Target, an anti-sigma factor antagonist from the Terrabacteria group: MEVIQSIVQNVNVVRLAGDLDGNTAPGVQAQIMTLTSPNVKMILDMSGVSFMSSAGLRMLLVMYRTIMSQSGKVVLVGLSEDIRDTMLMTGFLDFFTYLETLDDGLKTFSL

Starting nanobody, numbered sequentially like the target: QVQLQESGGGLVQAGGSLRLSCKASGIILGSNVSTWYRQAPGKERELVALILGDDLGATVDSVKGRFTISRDNVQNTVYLEMNNLKPEDTAVYYCNAYSRGTSTLYWGQGTQVTVSS

The predicted pose of the binder on its target:
């Protein structure tokens, strides 16, 4: 599991590559938490994630709650069909704006 | 034969409180996502809250600070604690649970909540 951070015009772009499971999610969560700040703008790019367990869902929810508590905004991009369907059926996507591509995510921030 | 059974609904005055319960059988809630939805007359069903495990819940903005979701994995039951109820909260409340092992979403039959002004 790799976490690759970059900044595009004040938007934190965080790319995940690998499986998001009980072994990897704690480390990903810790790294994402170092990138949160008041009013943070974040795109979480999950195009490199083909598998996500319930530990991954937990990490996403903790991230959401932290960012929202600091008046930030997070957008998901690049969800695989299986991950998107699971998140949709569980109601999880009602908490996120999700889009197909990084470019679409940047447009959400008027970029 | 999975069953989700809601209870705890009823008629309450505005400003009042209710606690909804959703008891599961035939599925262990465990690490699965459990969710409360509501449907008001003439409206689409909408998410209210979800919980993962017994400790990580979230609510939508319209009920933030008034509703709390919790889960007791020993009792295999999900709760929705509703405080400071408003007439706008009047709806049938449904719980569901998603089983990742069977890729199946199970719904309860709903419980009516009516908030009078």
């Amino acid at each position: 599991m790799e976490v690759i951070q970059s900044i595009v015009q004040n938007v934190n772009v965080v790319r995940l590559a690998g499986d998001l499971d009980g072994n990897t999610a704690p480390g990903v969560q810790a790294q994402i938490m170092t990138l949160t700040s008041p009013n943070v703008k974040m795109i979480l790019d999950m195009s490199g994630v083909s598998f996500m367990s319930s530990a991954g869902l937990r990490m996403l929810l903790v991230m959401y709650r932290t960012i929202m508590s600091q008046s930030g905004k997070v957008v998901l991009v690049g969800l695989s069909e299986d991950i998107r369907d699971t998140m949709l059926m569980t109601g999880f996507l009602d908490f996120f704006t999700y889009l197909e591509t990084l470019d679409d995510g940047l447009k959400t921030f008027s970029l | 034969q999975v069953q989700l059974q809601e209870s705890g609904g009823g008629l309450v005055q505005a400003g009042g409180s209710l606690r909804l319960s959703c008891k599961a059988s035939g599925i262990i809630l465990g690490s699965n996502v459990s969710t409360w939805y509501r449907q008001a007359p003439g409206k689409e069903r909408e998410l209210v809250a979800l919980i993962l495990g017994d400790d990580l819940g979230a609510t939508v903005d319209s009920v933030k600070g008034r509703f709390t979701i919790s889960r007791d994995n020993v009792q295999n039951t999900v709760y929705l604690e509703m405080n400071n109820l408003k007439p706008e909260d009047t709806a049938v409340y449904y719980c569901n649970a998603y089983s990742r092992g069977t890729s199946t979403l199970y719904w309860g039959q709903g419980t009516q909540v009516t908030v009078s002004s």

The site is largely helical. The target presents nonpolar Leu57, Leu61, Met89, Phe92 and Phe95, along with Thr90 and the charged Arg58, Arg65 and Asp82. The nanobody meets it with all three CDRs and framework Leu47. All structures and binding effects here are computed rather than measured, and may be mistaken.

We begin with L50T in CDR2, where the leucine rests against the target's Phe92 and Phe95. Predicted affinity falls, and the starting design stays. The variant has no reliable pose; threonine is probably too short and polar for these aromatic rings.

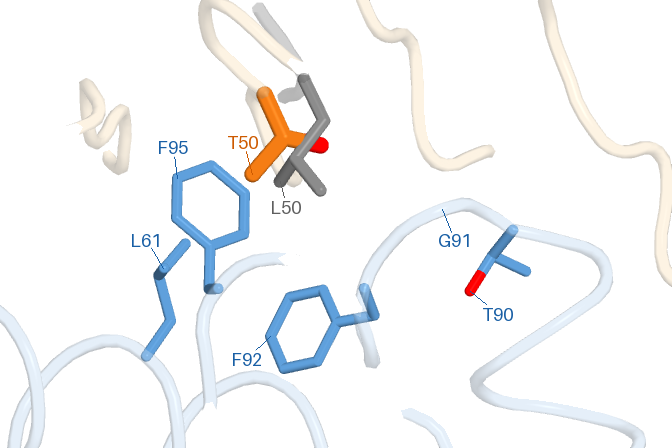
L50T near target Phe92 and Phe95, with the old side chain gray, the new one orange and target residues blue. Throughout, dashed lines are the polar contacts of just the one model drawn; some don't hold up in repeat predictions, and the text doesn't count them.

R100V replaces a CDR3 arginine that hydrogen-bonds to the backbone of target Met52. Predicted affinity rises, making this the working design. Valine only grazes the target's Ser53, Ser54, Leu57 and Thr86, and binder Leu105 loosens its hold on target Met89. The contacts do not explain the gain, though a small neutral residue may be easier to accommodate than a long charged one.

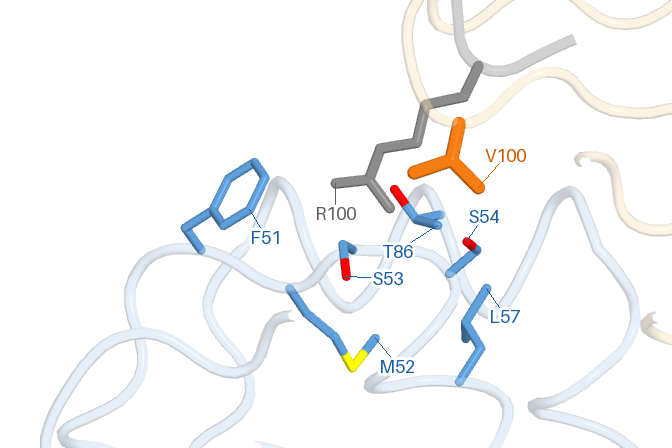
R100V beside target Met52, Ser53, Ser54, Leu57 and Thr86.

V33T/L105Y changes a CDR1 valine lying against target Thr90 and Phe92, and a CDR3 leucine that brushes target Met89. The pair is predicted to be strongly deleterious and is dropped. With no dependable model of the complex, either the hydroxyl at 33 or the bulk at 105 could be responsible.

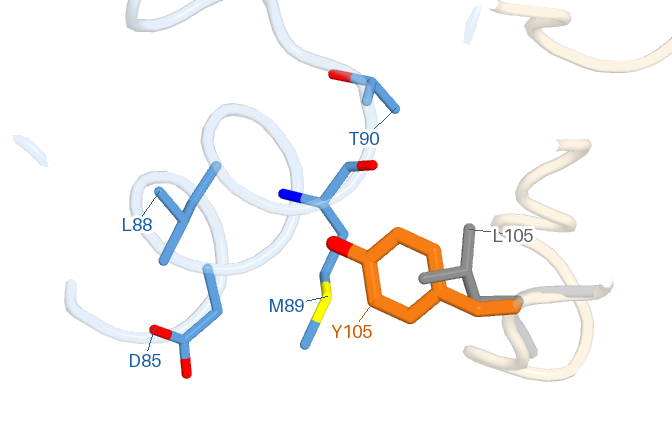
L105Y near target Met89 and Thr90, with the variant laid onto the earlier pose.

In CDR2, L56S/A58I alters a leucine spanning the target's Arg58, Leu61, Val62 and Arg65, and an alanine touching its Phe95. Predicted affinity falls sharply, so neither is kept. The binding mode becomes uncertain. Isoleucine's branch close to the backbone may fit poorly, but the two effects cannot be separated.

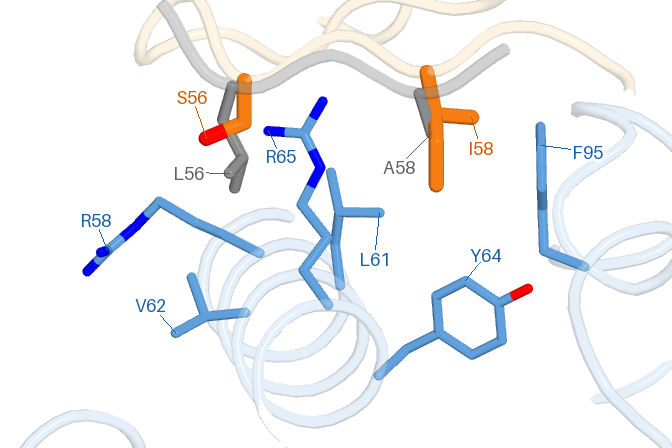
L56S/A58I among target Arg58, Leu61, Val62, Tyr64, Arg65 and Phe95.

Y98R exchanges the CDR3 tyrosine that covers target Met89 and Thr90. It is predicted to be highly deleterious, and the tyrosine stays. No convincing pose emerges, plausibly because a flexible cation is a poor substitute for a broad ring on this uncharged surface.

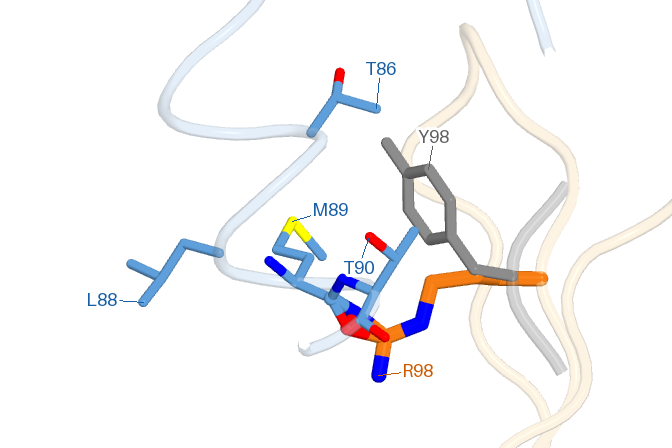
Y98R beside target Thr86, Met89 and Thr90.

L50H returns to the binder leucine, which in the working design contacts target Gly91, Phe92 and Phe95. Predicted affinity drops steeply, and the variant is set aside. It cannot be placed with confidence. Like threonine, histidine brings polar atoms to a greasy patch and lacks leucine's shape.

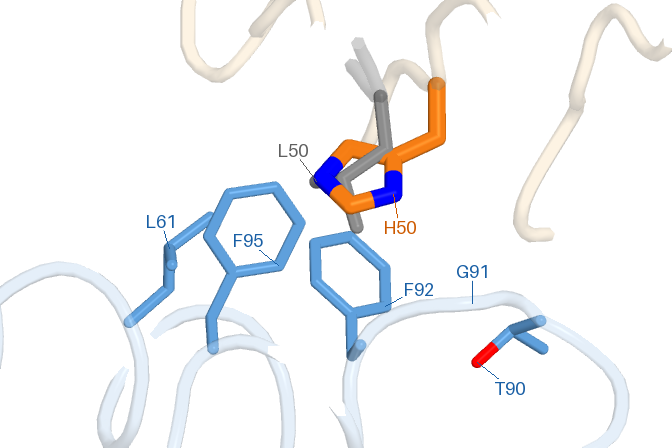
L50H facing target Gly91, Phe92 and Phe95.

D55W replaces the CDR2 aspartate that forms a salt bridge with target Arg58. The result is a large fall in predicted affinity, so the aspartate is retained. The pose is unreliable, and the likely cause is the loss of a charge partner combined with much added bulk.

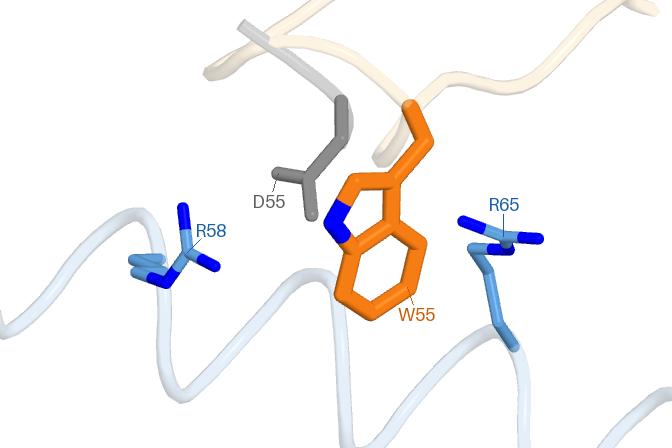
D55W near target Arg58 and Arg65.

S34T/G57T pairs a CDR1 serine that has no steady target contact with a CDR2 glycine whose backbone hydrogen-bonds to target Arg65. This is predicted to be neutral, and the working design is unchanged. Binder Thr34 stays out of the interface and Thr57 keeps the bond, while Leu50 loses contact with target Gly91. A main-chain bond can evidently survive the addition of a small side chain.

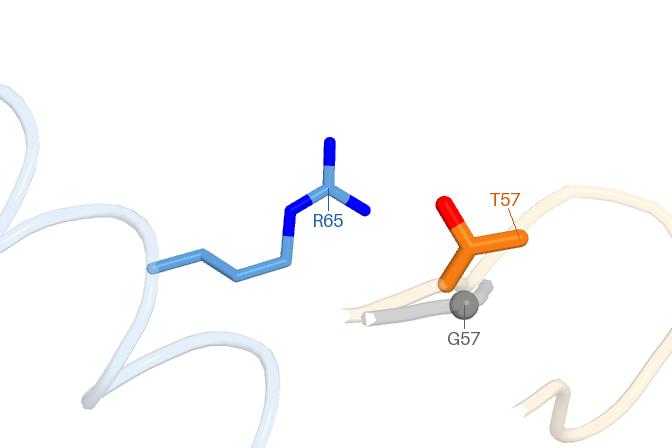
G57T beside target Arg65.

L50F puts an aromatic ring in place of the leucine against target Gly91, Phe92 and Phe95. Predicted affinity falls heavily, and leucine remains. Again there is no trustworthy pose. Since phenylalanine is nonpolar, the three substitutions together suggest that size and shape matter here as well as hydrophobicity.

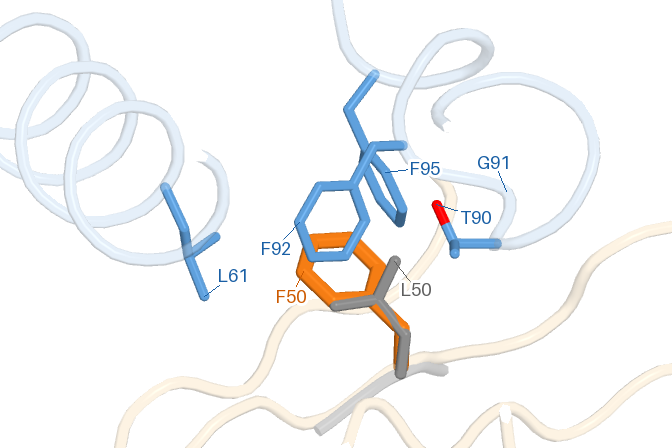
L50F facing target Gly91, Phe92 and Phe95.

T59Y/Y98H changes a CDR2 threonine at the fringe of target Phe95 and the tyrosine over target Met89 and Thr90. The combination is predicted to be deleterious and is not adopted. Both new residues keep the old contacts, and binder Ala58 and Leu105 even gain contacts with target Leu61 and Met89, respectively. Histidine may cover the surface less well than tyrosine, but the contacts leave the loss unexplained.

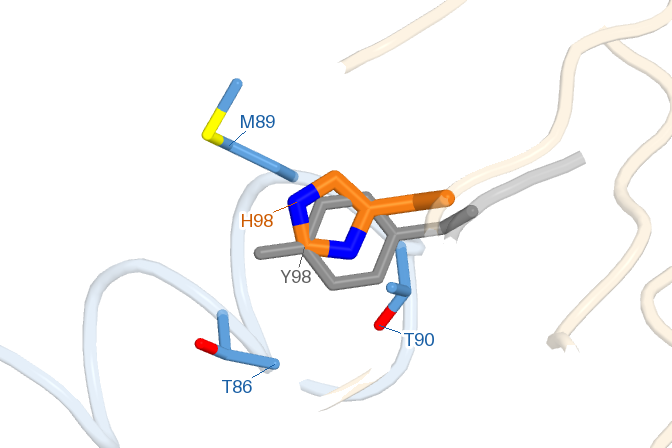
Y98H beside target Thr86, Met89 and Thr90.

V33T/G57N alters the valine against target Thr90 and Phe92 and the glycine bonded to target Arg65. Predicted affinity falls a long way, and both are discarded. The complex has no well-defined pose. V33T is shared by two strongly deleterious variants, which casts suspicion on a hydroxyl here, although it is never tested alone.

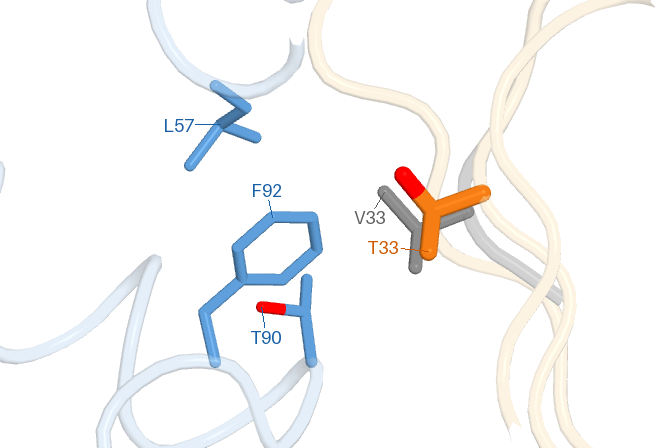
V33T near target Leu57, Thr90 and Phe92.

A58L lengthens the CDR2 alanine that touches target Phe95. This is predicted to be beneficial and joins the working design. Leucine reaches the target's Leu61, Tyr64 and Arg65 as well as Phe95, and binder Val100 settles against target Thr86. It appears to fill space that alanine left empty. Unlike the isoleucine tried with L56S, it branches farther from the backbone, which may ease the fit.

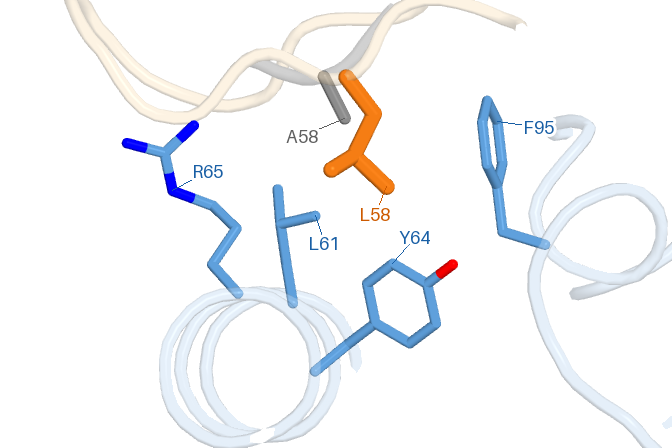
A58L among target Leu61, Tyr64, Arg65 and Phe95.

L56G/S103R removes the leucine side chain lying across target Arg58, Leu61, Val62 and Arg65, and replaces a CDR3 serine with no steady contact. Predicted affinity rises, and both are carried forward. Binder Arg103 forms a salt bridge with target Asp82. Gly56 only skims the target's Leu61 and Arg65, but binder Asp55 now touches target Val62 and bonds through its backbone to target Arg65. The new charge pair, a more pliable CDR2, or both could account for the gain.

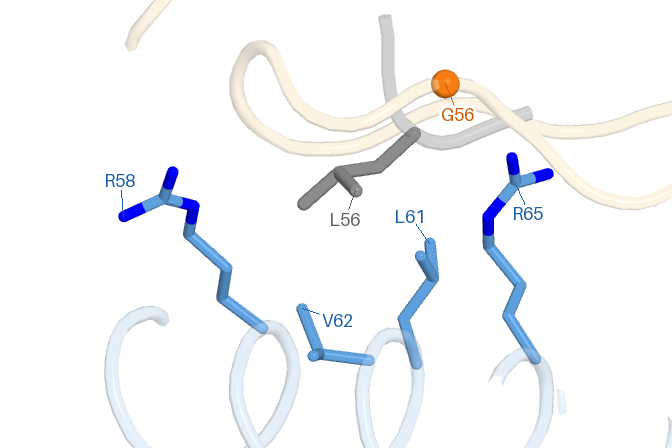
L56G beside target Arg58, Leu61, Val62 and Arg65.

D55Y/G57W changes that aspartate, which also pairs with target Arg58, and the glycine bonded to target Arg65. Predicted affinity falls, so the working design stands. Binder Trp57 preserves the backbone bond, whereas Tyr55 merely leans on target Arg58, losing the salt bridge and its other contacts. This fits the D55W result, though the tryptophan at 57 may contribute.

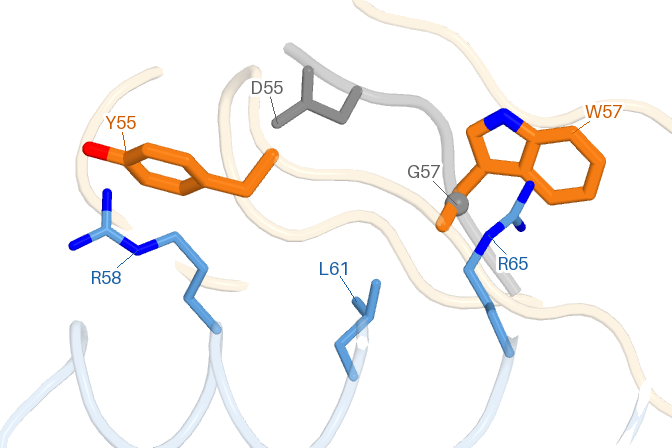
D55Y/G57W near target Arg58, Leu61 and Arg65, with the old binder laid onto the new pose.

G53D/G57S replaces two CDR2 glycines, the first just grazing target Arg58 and the second bonded to target Arg65. The pair is predicted to be beneficial and enters the working design. Binder Asp53 hydrogen-bonds to target Ser54 and forms a salt bridge with target Arg58, while Ser57 keeps the backbone bond. Binder Leu52 gains target Leu61 and Phe92, and Thr35 regains a bond to the backbone of target Thr90. In exchange, binder Val33 loses target Phe92 and Asp55 gives up its recently gained contacts. The new acid is a plausible source of the gain, but it is not isolated.

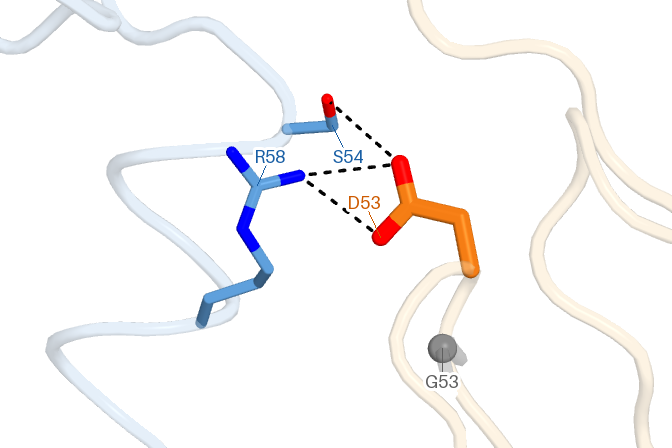
G53D beside target Ser54 and Arg58, with the old binder laid onto the new pose.

L58F enlarges the binder leucine nestled among target Leu61, Tyr64, Arg65 and Phe95. It is predicted to be severely deleterious, and leucine is kept. No reliable pose is found, suggesting that the space accepts leucine but not a larger, rigid ring.

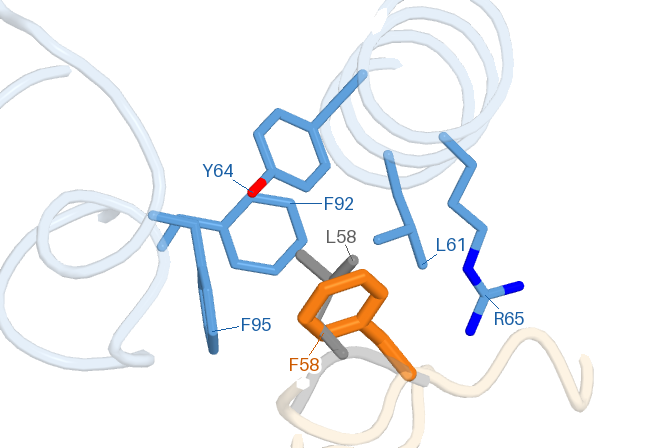
L58F among target Leu61, Tyr64, Arg65 and Phe95.

L52D replaces the CDR2 leucine that contacts target Leu57, Arg58, Leu61 and Phe92. Predicted affinity plunges, and the substitution is rejected. The model offers no credible pose. Despite the nearby target arginine, this position is mostly nonpolar, and burying a carboxylate is probably costly.

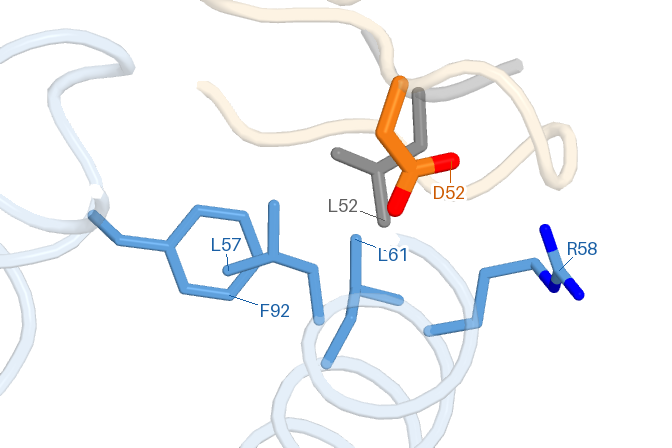
L52D near target Leu57, Arg58, Leu61 and Phe92, with the variant laid onto the earlier pose.

The best design carries G53D/L56G/G57S/A58L/R100V/S103R, has a confidently modelled interface, and is predicted to bind far better than the start: QVQLQESGGGLVQAGGSLRLSCKASGIILGSNVSTWYRQAPGKERELVALILDDDGSLTVDSVKGRFTISRDNVQNTVYLEMNNLKPEDTAVYYCNAYSVGTRTLYWGQGTQVTVSS

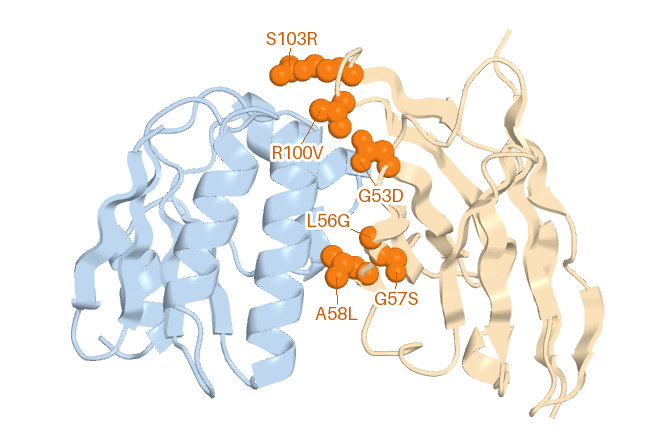
The final complex, target pale blue and binder pale orange, with side chains that differ from the start as orange spheres.

For this target, the predictions favor a closely fitted nonpolar core. Binder leucines at 50, 52 and 58, supported by Leu47, cover the surface around the target's Leu57, Leu61, Phe92 and Phe95. Binder Val33 and Tyr98 lie against target Thr90, with the tyrosine also covering Met89, and valine is preferred to arginine at binder position 100.

Around that core, the favored designs supply complementary charges: Asp53 for target Arg58 and Arg103 for target Asp82, each introduced alongside another substitution. Binder Thr35 bonds to the backbone of target Thr90, and a small residue at 57 suffices for the main-chain bond to target Arg65. The predictions argue against polar residues at binder position 50, charge at 52 or 98, and aromatic rings at 50 or 58. Aromatics also fared poorly at 55, although its aspartate is not among the final model's main contacts, and threonine at 33 remains suspect.